# A nanobody against an OmpR/PhoB-type domain

The starting design is a nanobody that sits against a loop and neighbouring helices of its target, an OmpR/PhoB-type domain-containing protein from Acidobacteriota. Every structure and binding change here is computed by a prediction model, not measured.

Target: MPKSYSFGDFTIDLDRGCLVRAGEEVKLRPKVYEALKYLIENNNRLVSKEELIRAIWPASFVTDDSLVQCLVEVRRALGDEAQRCIKTVPRRGYMFIAEVNRVSLPRFDETSPVTLLSRSNQRSYRLP

Starting nanobody: QVQLQESGGGLVQAGGSLRLSCAAAGRIDSIRQMGWFRQAPGKEREFVGTMFGSSGSPYYADSVKGRFIISRDNAKNTVYLQMNSLKPEDTAVYYCAAQAKDYDSGRYSVYWGQGTQVTVSS

Numbering is sequential along each chain. Target residues are labelled as such; all others are the nanobody's.

Gln33, Phe37, Thr50, Ala97 and Val110 gather around target Phe61, while Phe47 and Tyr59 rest on the same loop. In CDR2, Phe52 lies against target Glu50, Ile53 and Arg54, all in a helix. Arg32 in CDR1 forms a salt bridge with target Asp64, and Arg107 in CDR3 forms one with target Asp65.

## Gln33 to Arg, Gln99 to Met, Tyr103 to Glu, Asp104 to Tyr

Is this mutant predicted to lose or gain affinity relative to the start?

Result: It loses affinity. Arg33 adds hydrogen bonds to the backbone of target Pro58 and Ser60, but Met99 cannot keep glutamine's bond to the backbone of target Val62. Positions 103 and 104 make no steady contact. The starting design stays.

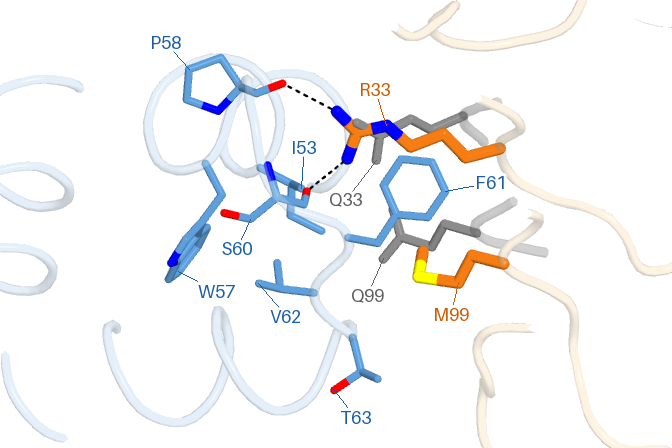
Gln33 to Arg and Gln99 to Met near target Pro58, Ser60, Phe61 and Val62, with old side chains gray, new ones orange and target residues blue. Each close-up shows one of several predicted models, with close polar atoms joined by dashes; a bond that most other predictions lack is treated as absent in the text.

## Gln33 to Thr, Phe52 to Ile, Ser54 to Gly, Tyr59 to Arg

Do these substitutions weaken the predicted interaction?

Result: Yes, greatly, and the mutant has no reliable pose. It gives up two contacting aromatic rings and Ser54's hydroxyl beside target Glu50, perhaps too much support at once.

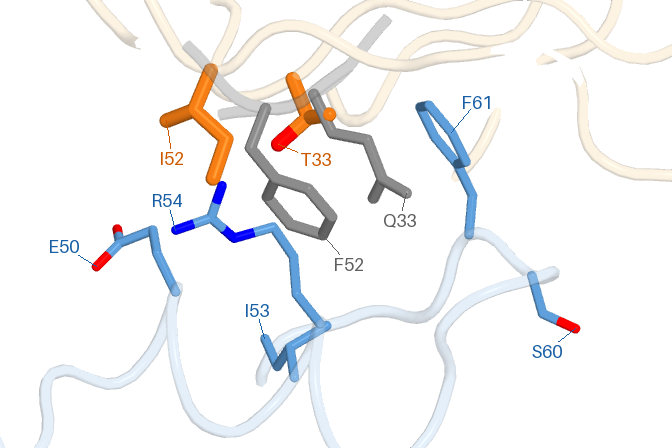
Phe52 to Ile and Gln33 to Thr near target Glu50, Ile53, Arg54 and Phe61.

## Phe52 to Tyr, Val110 to Asp

Is this mutant predicted to bind worse than the best design so far?

Result: Yes, far worse, and its placement is uncertain. Val110 lay against target Phe61 and Val62, where a charge would plausibly be unwelcome, though Tyr52 may also contribute.

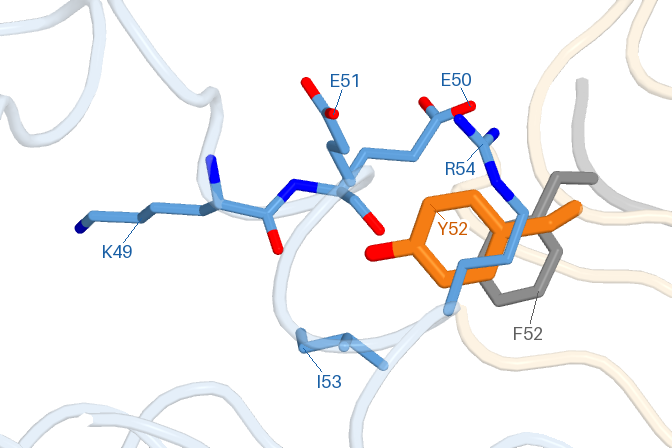
Phe52 to Tyr, laid onto the earlier design's pose, near target Glu50, Ile53 and Arg54.

## Gln33 to Arg, Phe52 to Trp, Ser55 to Asp, Tyr108 to Ile

In what direction, if any, do these substitutions move predicted binding?

Result: Upward, and all four are carried forward. Arg33 still touches target Phe61 and donates hydrogen bonds to the backbone of target Trp57, Pro58 and Ser60. Asp55 forms a salt bridge with target Arg54, where serine made no steady contact. Trp52 and Ile108 keep their predecessors' partners.

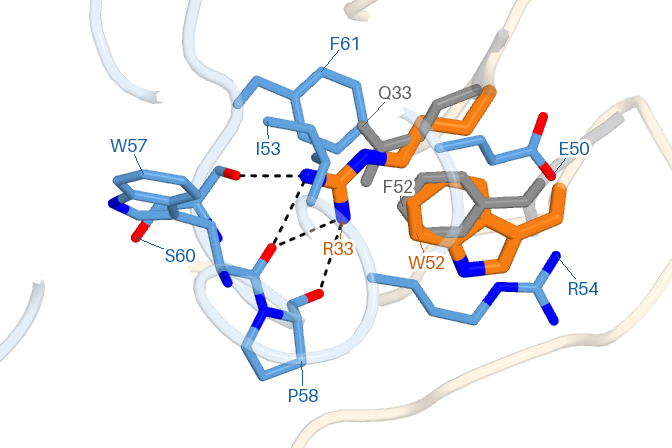
Gln33 to Arg and Phe52 to Trp near target Arg54, Trp57, Pro58, Ser60 and Phe61.

## Trp52 to Phe, Asp55 to Ser

Does undoing these two substitutions raise or lower predicted affinity?

Result: It lowers it. The salt bridge to target Arg54 disappears, and the smaller ring no longer reaches target Ile53. Trp52 and Asp55 help as a pair and stay, though we cannot separate their shares.

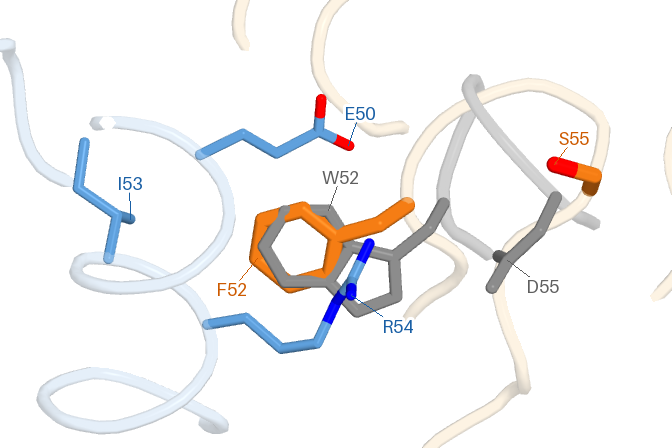
Trp52 to Phe near target Glu50, Ile53 and Arg54.

## Arg32 to Gly, Arg33 to His, Gln99 to Tyr, Ser109 to Gly

Is the modelled interaction weakened here?

Result: Yes, severely, leaving no dependable pose. Arg33 and Gln99 both hydrogen-bonded to the target loop's backbone, so replacing them together may release that grip. Arg32's salt bridge goes too.

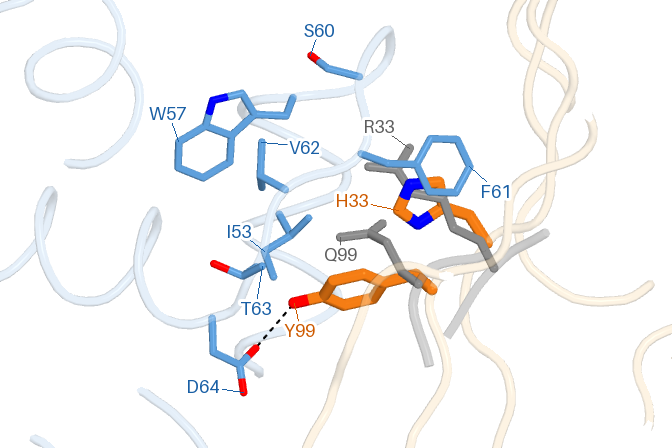
Arg33 to His and Gln99 to Tyr near target Trp57, Ser60, Phe61 and Val62.

## Gly53 to Ser, Ser109 to Asp

Should we expect this mutant to bind worse than the best design so far?

Result: No, it is predicted to bind better, and both substitutions are kept. The contacts do not explain why: position 53 has no steady partner, and position 109 only grazes target Thr63 before and after.

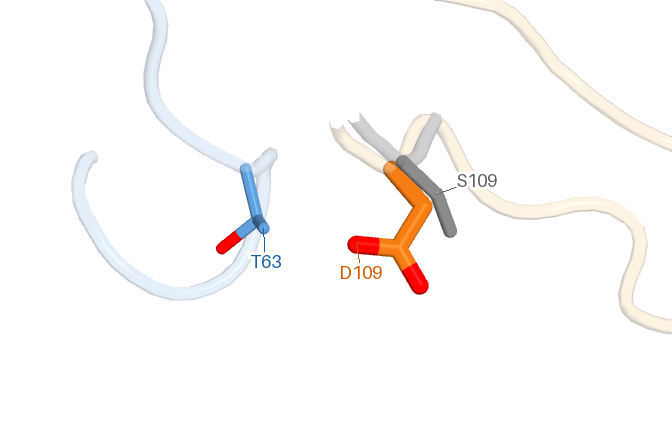
Ser109 to Asp beside target Thr63.

## Trp52 to Asp, Gln99 to Met

Which way, if any, does this pair move predicted binding?

Result: Sharply downward. Asp52 forms a salt bridge with target Arg54 but loses the ring's contact with target Glu50 and Ile53. Met99 again lacks the bond to target Val62. New charge pairs apparently do not make up for these losses.

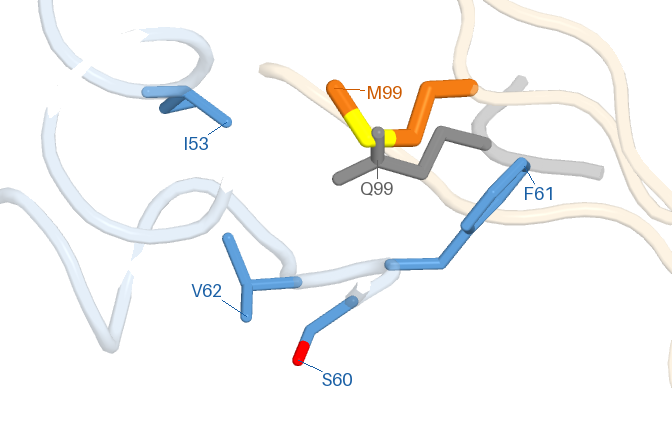
Gln99 to Met near target Ile53, Phe61 and Val62.

## Trp52 to Tyr, Ala98 to Ser, Gln99 to Arg, Val110 to Pro

Does this mutant lose or gain predicted affinity?

Result: It loses affinity. Arg99 keeps the backbone bond and adds salt bridges to target Glu50 and Asp64, but Arg32 loses its own bridge. Tyr52 touches only target Arg54, and Pro110 trades target Val62 for Thr63. The gains may merely displace existing contacts.

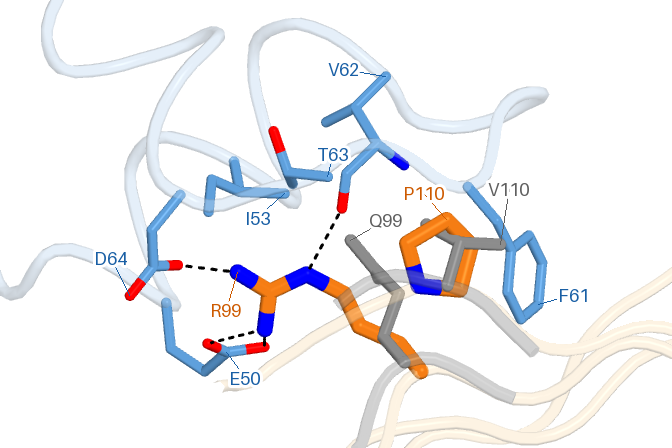
Gln99 to Arg and Val110 to Pro near target Glu50, Phe61, Val62, Thr63 and Asp64.

## Ser54 to Gly, Tyr59 to Phe, Ala97 to Arg, Arg107 to Val

Do these substitutions loosen the predicted interaction?

Result: Yes, drastically, and the model cannot place the mutant with confidence. Arg97 may crowd target Phe61, where alanine fitted, while Val107 cannot pair with target Asp65 and Gly54 has no side chain for hydrogen bonding.

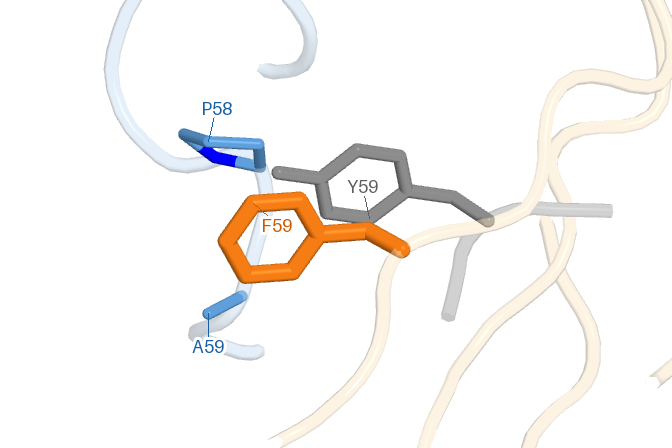
Tyr59 to Phe beside target Pro58 and Ala59.

## Arg32 to Val

Is the Arg32 to Val mutant predicted to be a worse binder?

Result: No, it is better, and becomes the best design so far. Valine still touches target Glu50 but gives up the salt bridge to target Asp64. Arg107 now lies against that aspartate, Lys101 bonds to the backbone of target Arg91, and Gly106's backbone bonds to target Lys49. The shorter side chain may let CDR3 settle closer, outweighing lost contacts at Trp52, Ser54 and Val110.

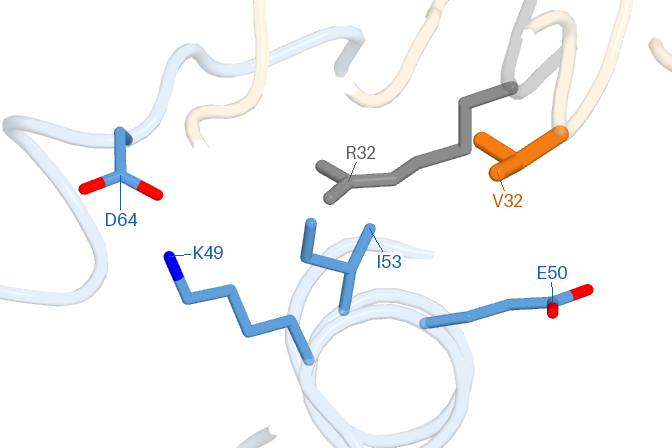
Arg32 to Val near target Lys49, Glu50, Ile53 and Asp64.

## Gly35 to Val, Asp104 to Glu

In what direction, if any, is binding expected to move?

Result: Downward. Val35 presses on target Phe61, which glycine only brushed, but Arg33 and Thr50 lose contact with that ring. The added bulk may nudge it from its seat. Position 104 remains marginal.

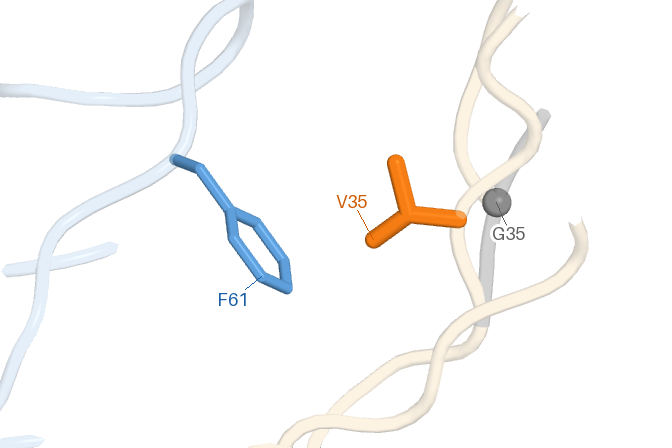
Gly35 to Val beside target Phe61.

## Tyr59 to Val

Does Tyr59 to Val cost or add predicted affinity?

Result: It costs affinity. The tyrosine ring covered target Pro58 and Ala59, whereas valine scarcely reaches the proline. Aromatic rings stack well on proline, and this lone substitution suggests that the coverage matters.

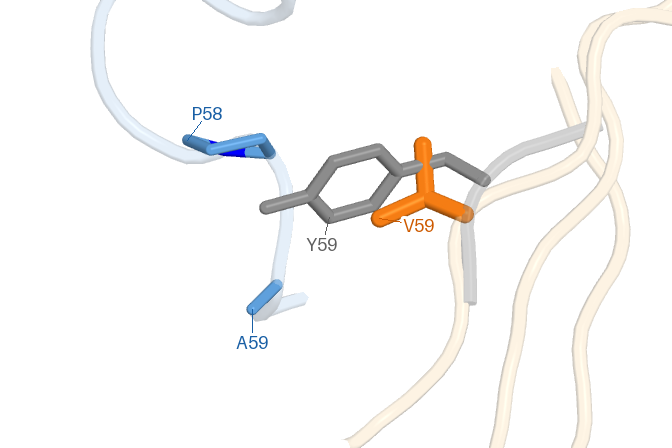
Tyr59 to Val beside target Pro58 and Ala59.

## Lys101 to Glu, Val110 to Tyr

Does this pair weaken the modelled interaction?

Result: Yes, it does. Tyr110 extends beyond target Phe61 to Val62 and Thr63. However, Glu101 loses the bond to target Arg91 and sits near target Glu50, where like charges probably repel.

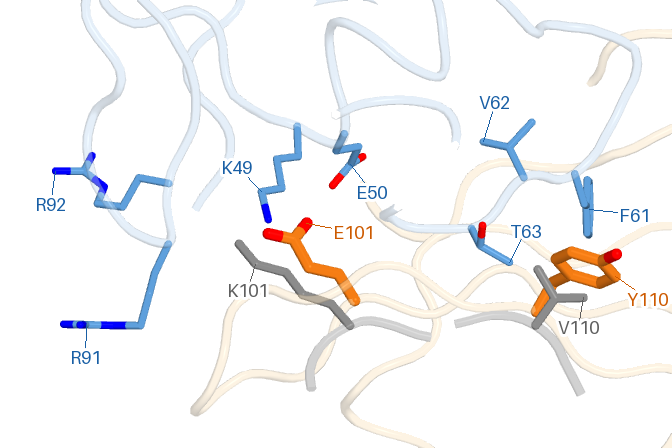
Val110 to Tyr and Lys101 to Glu near target Glu50, Phe61, Val62, Thr63 and Arg91.

## Arg33 to His, Ser54 to Tyr, Arg107 to Ile, Val110 to Leu

Is predicted binding worse than for the best design so far?

Result: Yes, much worse. His33 loses arginine's backbone bonds, and Ile107 loses the salt bridges to target Asp64 and Asp65. Tyr54 leans on target Arg54, which parts from Asp55. Leu110 keeps valine's contact, so the polar losses are likelier causes.

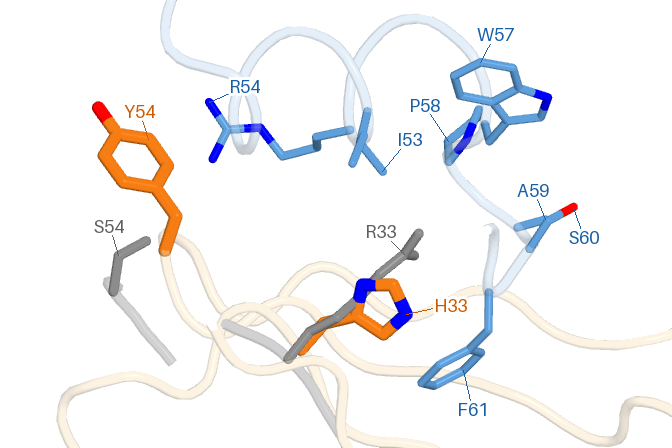
Arg33 to His and Ser54 to Tyr near target Arg54, Trp57, Pro58, Ser60 and Phe61.

## Tyr59 to Trp, Ser105 to Asn, Ile108 to Arg, Val110 to His

Where, if anywhere, do these substitutions take predicted binding?

Result: Steeply downward. Ile108 had nestled among target Lys49, Ile53, Thr63 and Asp64, bonding to the last through its backbone. Arg108 swaps much of this for salt bridges to target Glu50 and Asp64, and neighbouring CDR3 contacts vanish, suggesting an unseated loop. Trp59 also misses target Ala59.

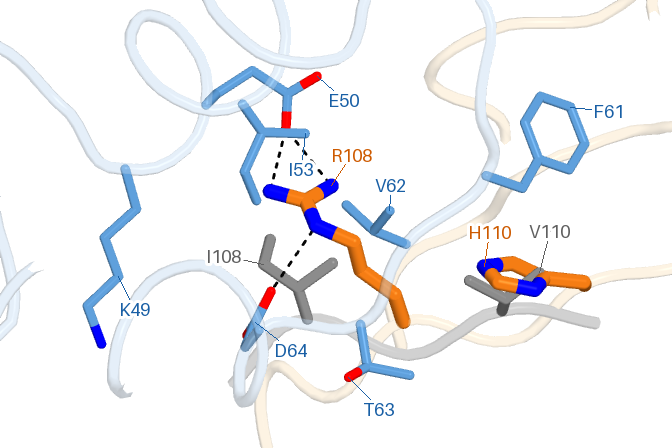
Ile108 to Arg and Val110 to His near target Lys49, Glu50, Ile53, Phe61 and Asp64.

## Ala97 to Leu, Ser105 to Asn, Gly106 to Ser, Arg107 to Lys

Is affinity predicted to fall or rise in this mutant?

Result: It falls a long way. Leu97 and Ser106 keep the old contacts, but Lys107, despite its charge, bridges neither target Asp64 nor Asp65. Arginine's broad, forked tip may suit that pair better, though no mutant tests this alone.

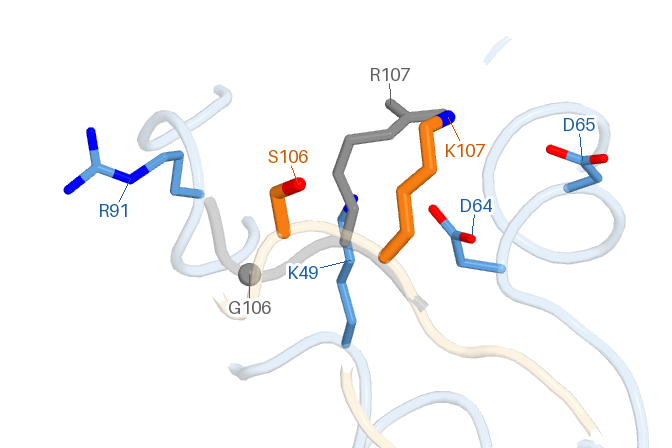
Arg107 to Lys and Gly106 to Ser near target Lys49, Asp64 and Asp65.

## Val32 to Asn, Val110 to Arg

Do these two substitutions weaken the predicted interaction?

Result: Yes. Asn32 still touches target Glu50, and Arg110 adds a bond to the backbone of target Phe61. Yet Lys101 and Gly106 lose their hydrogen bonds, hinting that CDR3 shifts.

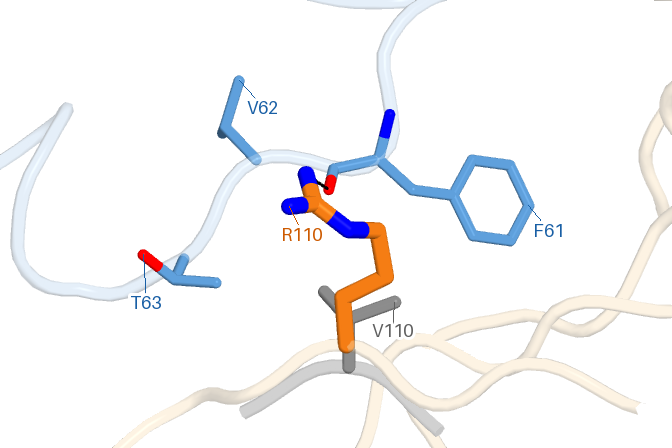
Val110 to Arg near target Phe61, Val62 and Thr63.

## The final design and what the target wants

The overall best is the Arg32 to Val mutant, which also carries Arg33, Trp52, Ser53, Asp55, Ile108 and Asp109. It is predicted to bind far better than the start, with a confidently modelled interface.

Final nanobody: QVQLQESGGGLVQAGGSLRLSCAAAGRIDSIVRMGWFRQAPGKEREFVGTMWSSDGSPYYADSVKGRFIISRDNAKNTVYLQMNSLKPEDTAVYYCAAQAKDYDSGRIDVYWGQGTQVTVSS

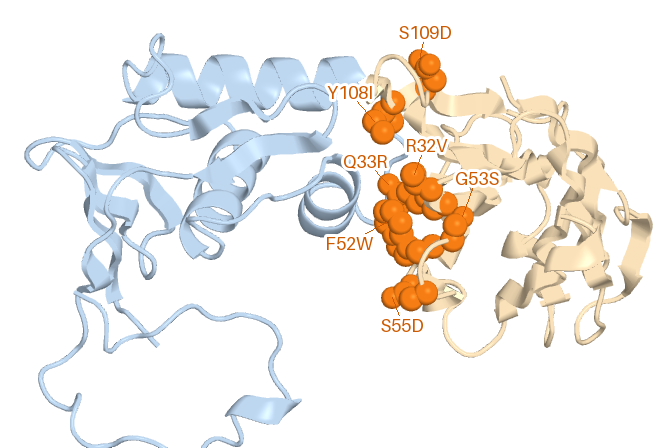
The whole final complex, with the target pale blue, the nanobody pale orange and side chains that differ from the start as orange spheres.

On the target's loop, the predictions favor enclosing target Phe61 with Phe37, Thr50, Ala97 and Val110 while leaving position 35 small. They favor the hydrogen bond donors Arg33 and Gln99 along the loop's backbone, and Tyr59's ring over target Pro58 and Ala59.

On the helices, they favor a large ring at 52 with an acid at 55 for target Arg54, arginine at 107 for target Asp64 and Asp65, and compact hydrophobic side chains at 32 and 108. Most of these preferences rest on grouped substitutions; only positions 32 and 59 were tested alone.

The predictions argue against crowding target Phe61, placing an acid near target Glu50, and adding salt bridges at the expense of close packing or backbone hydrogen bonds.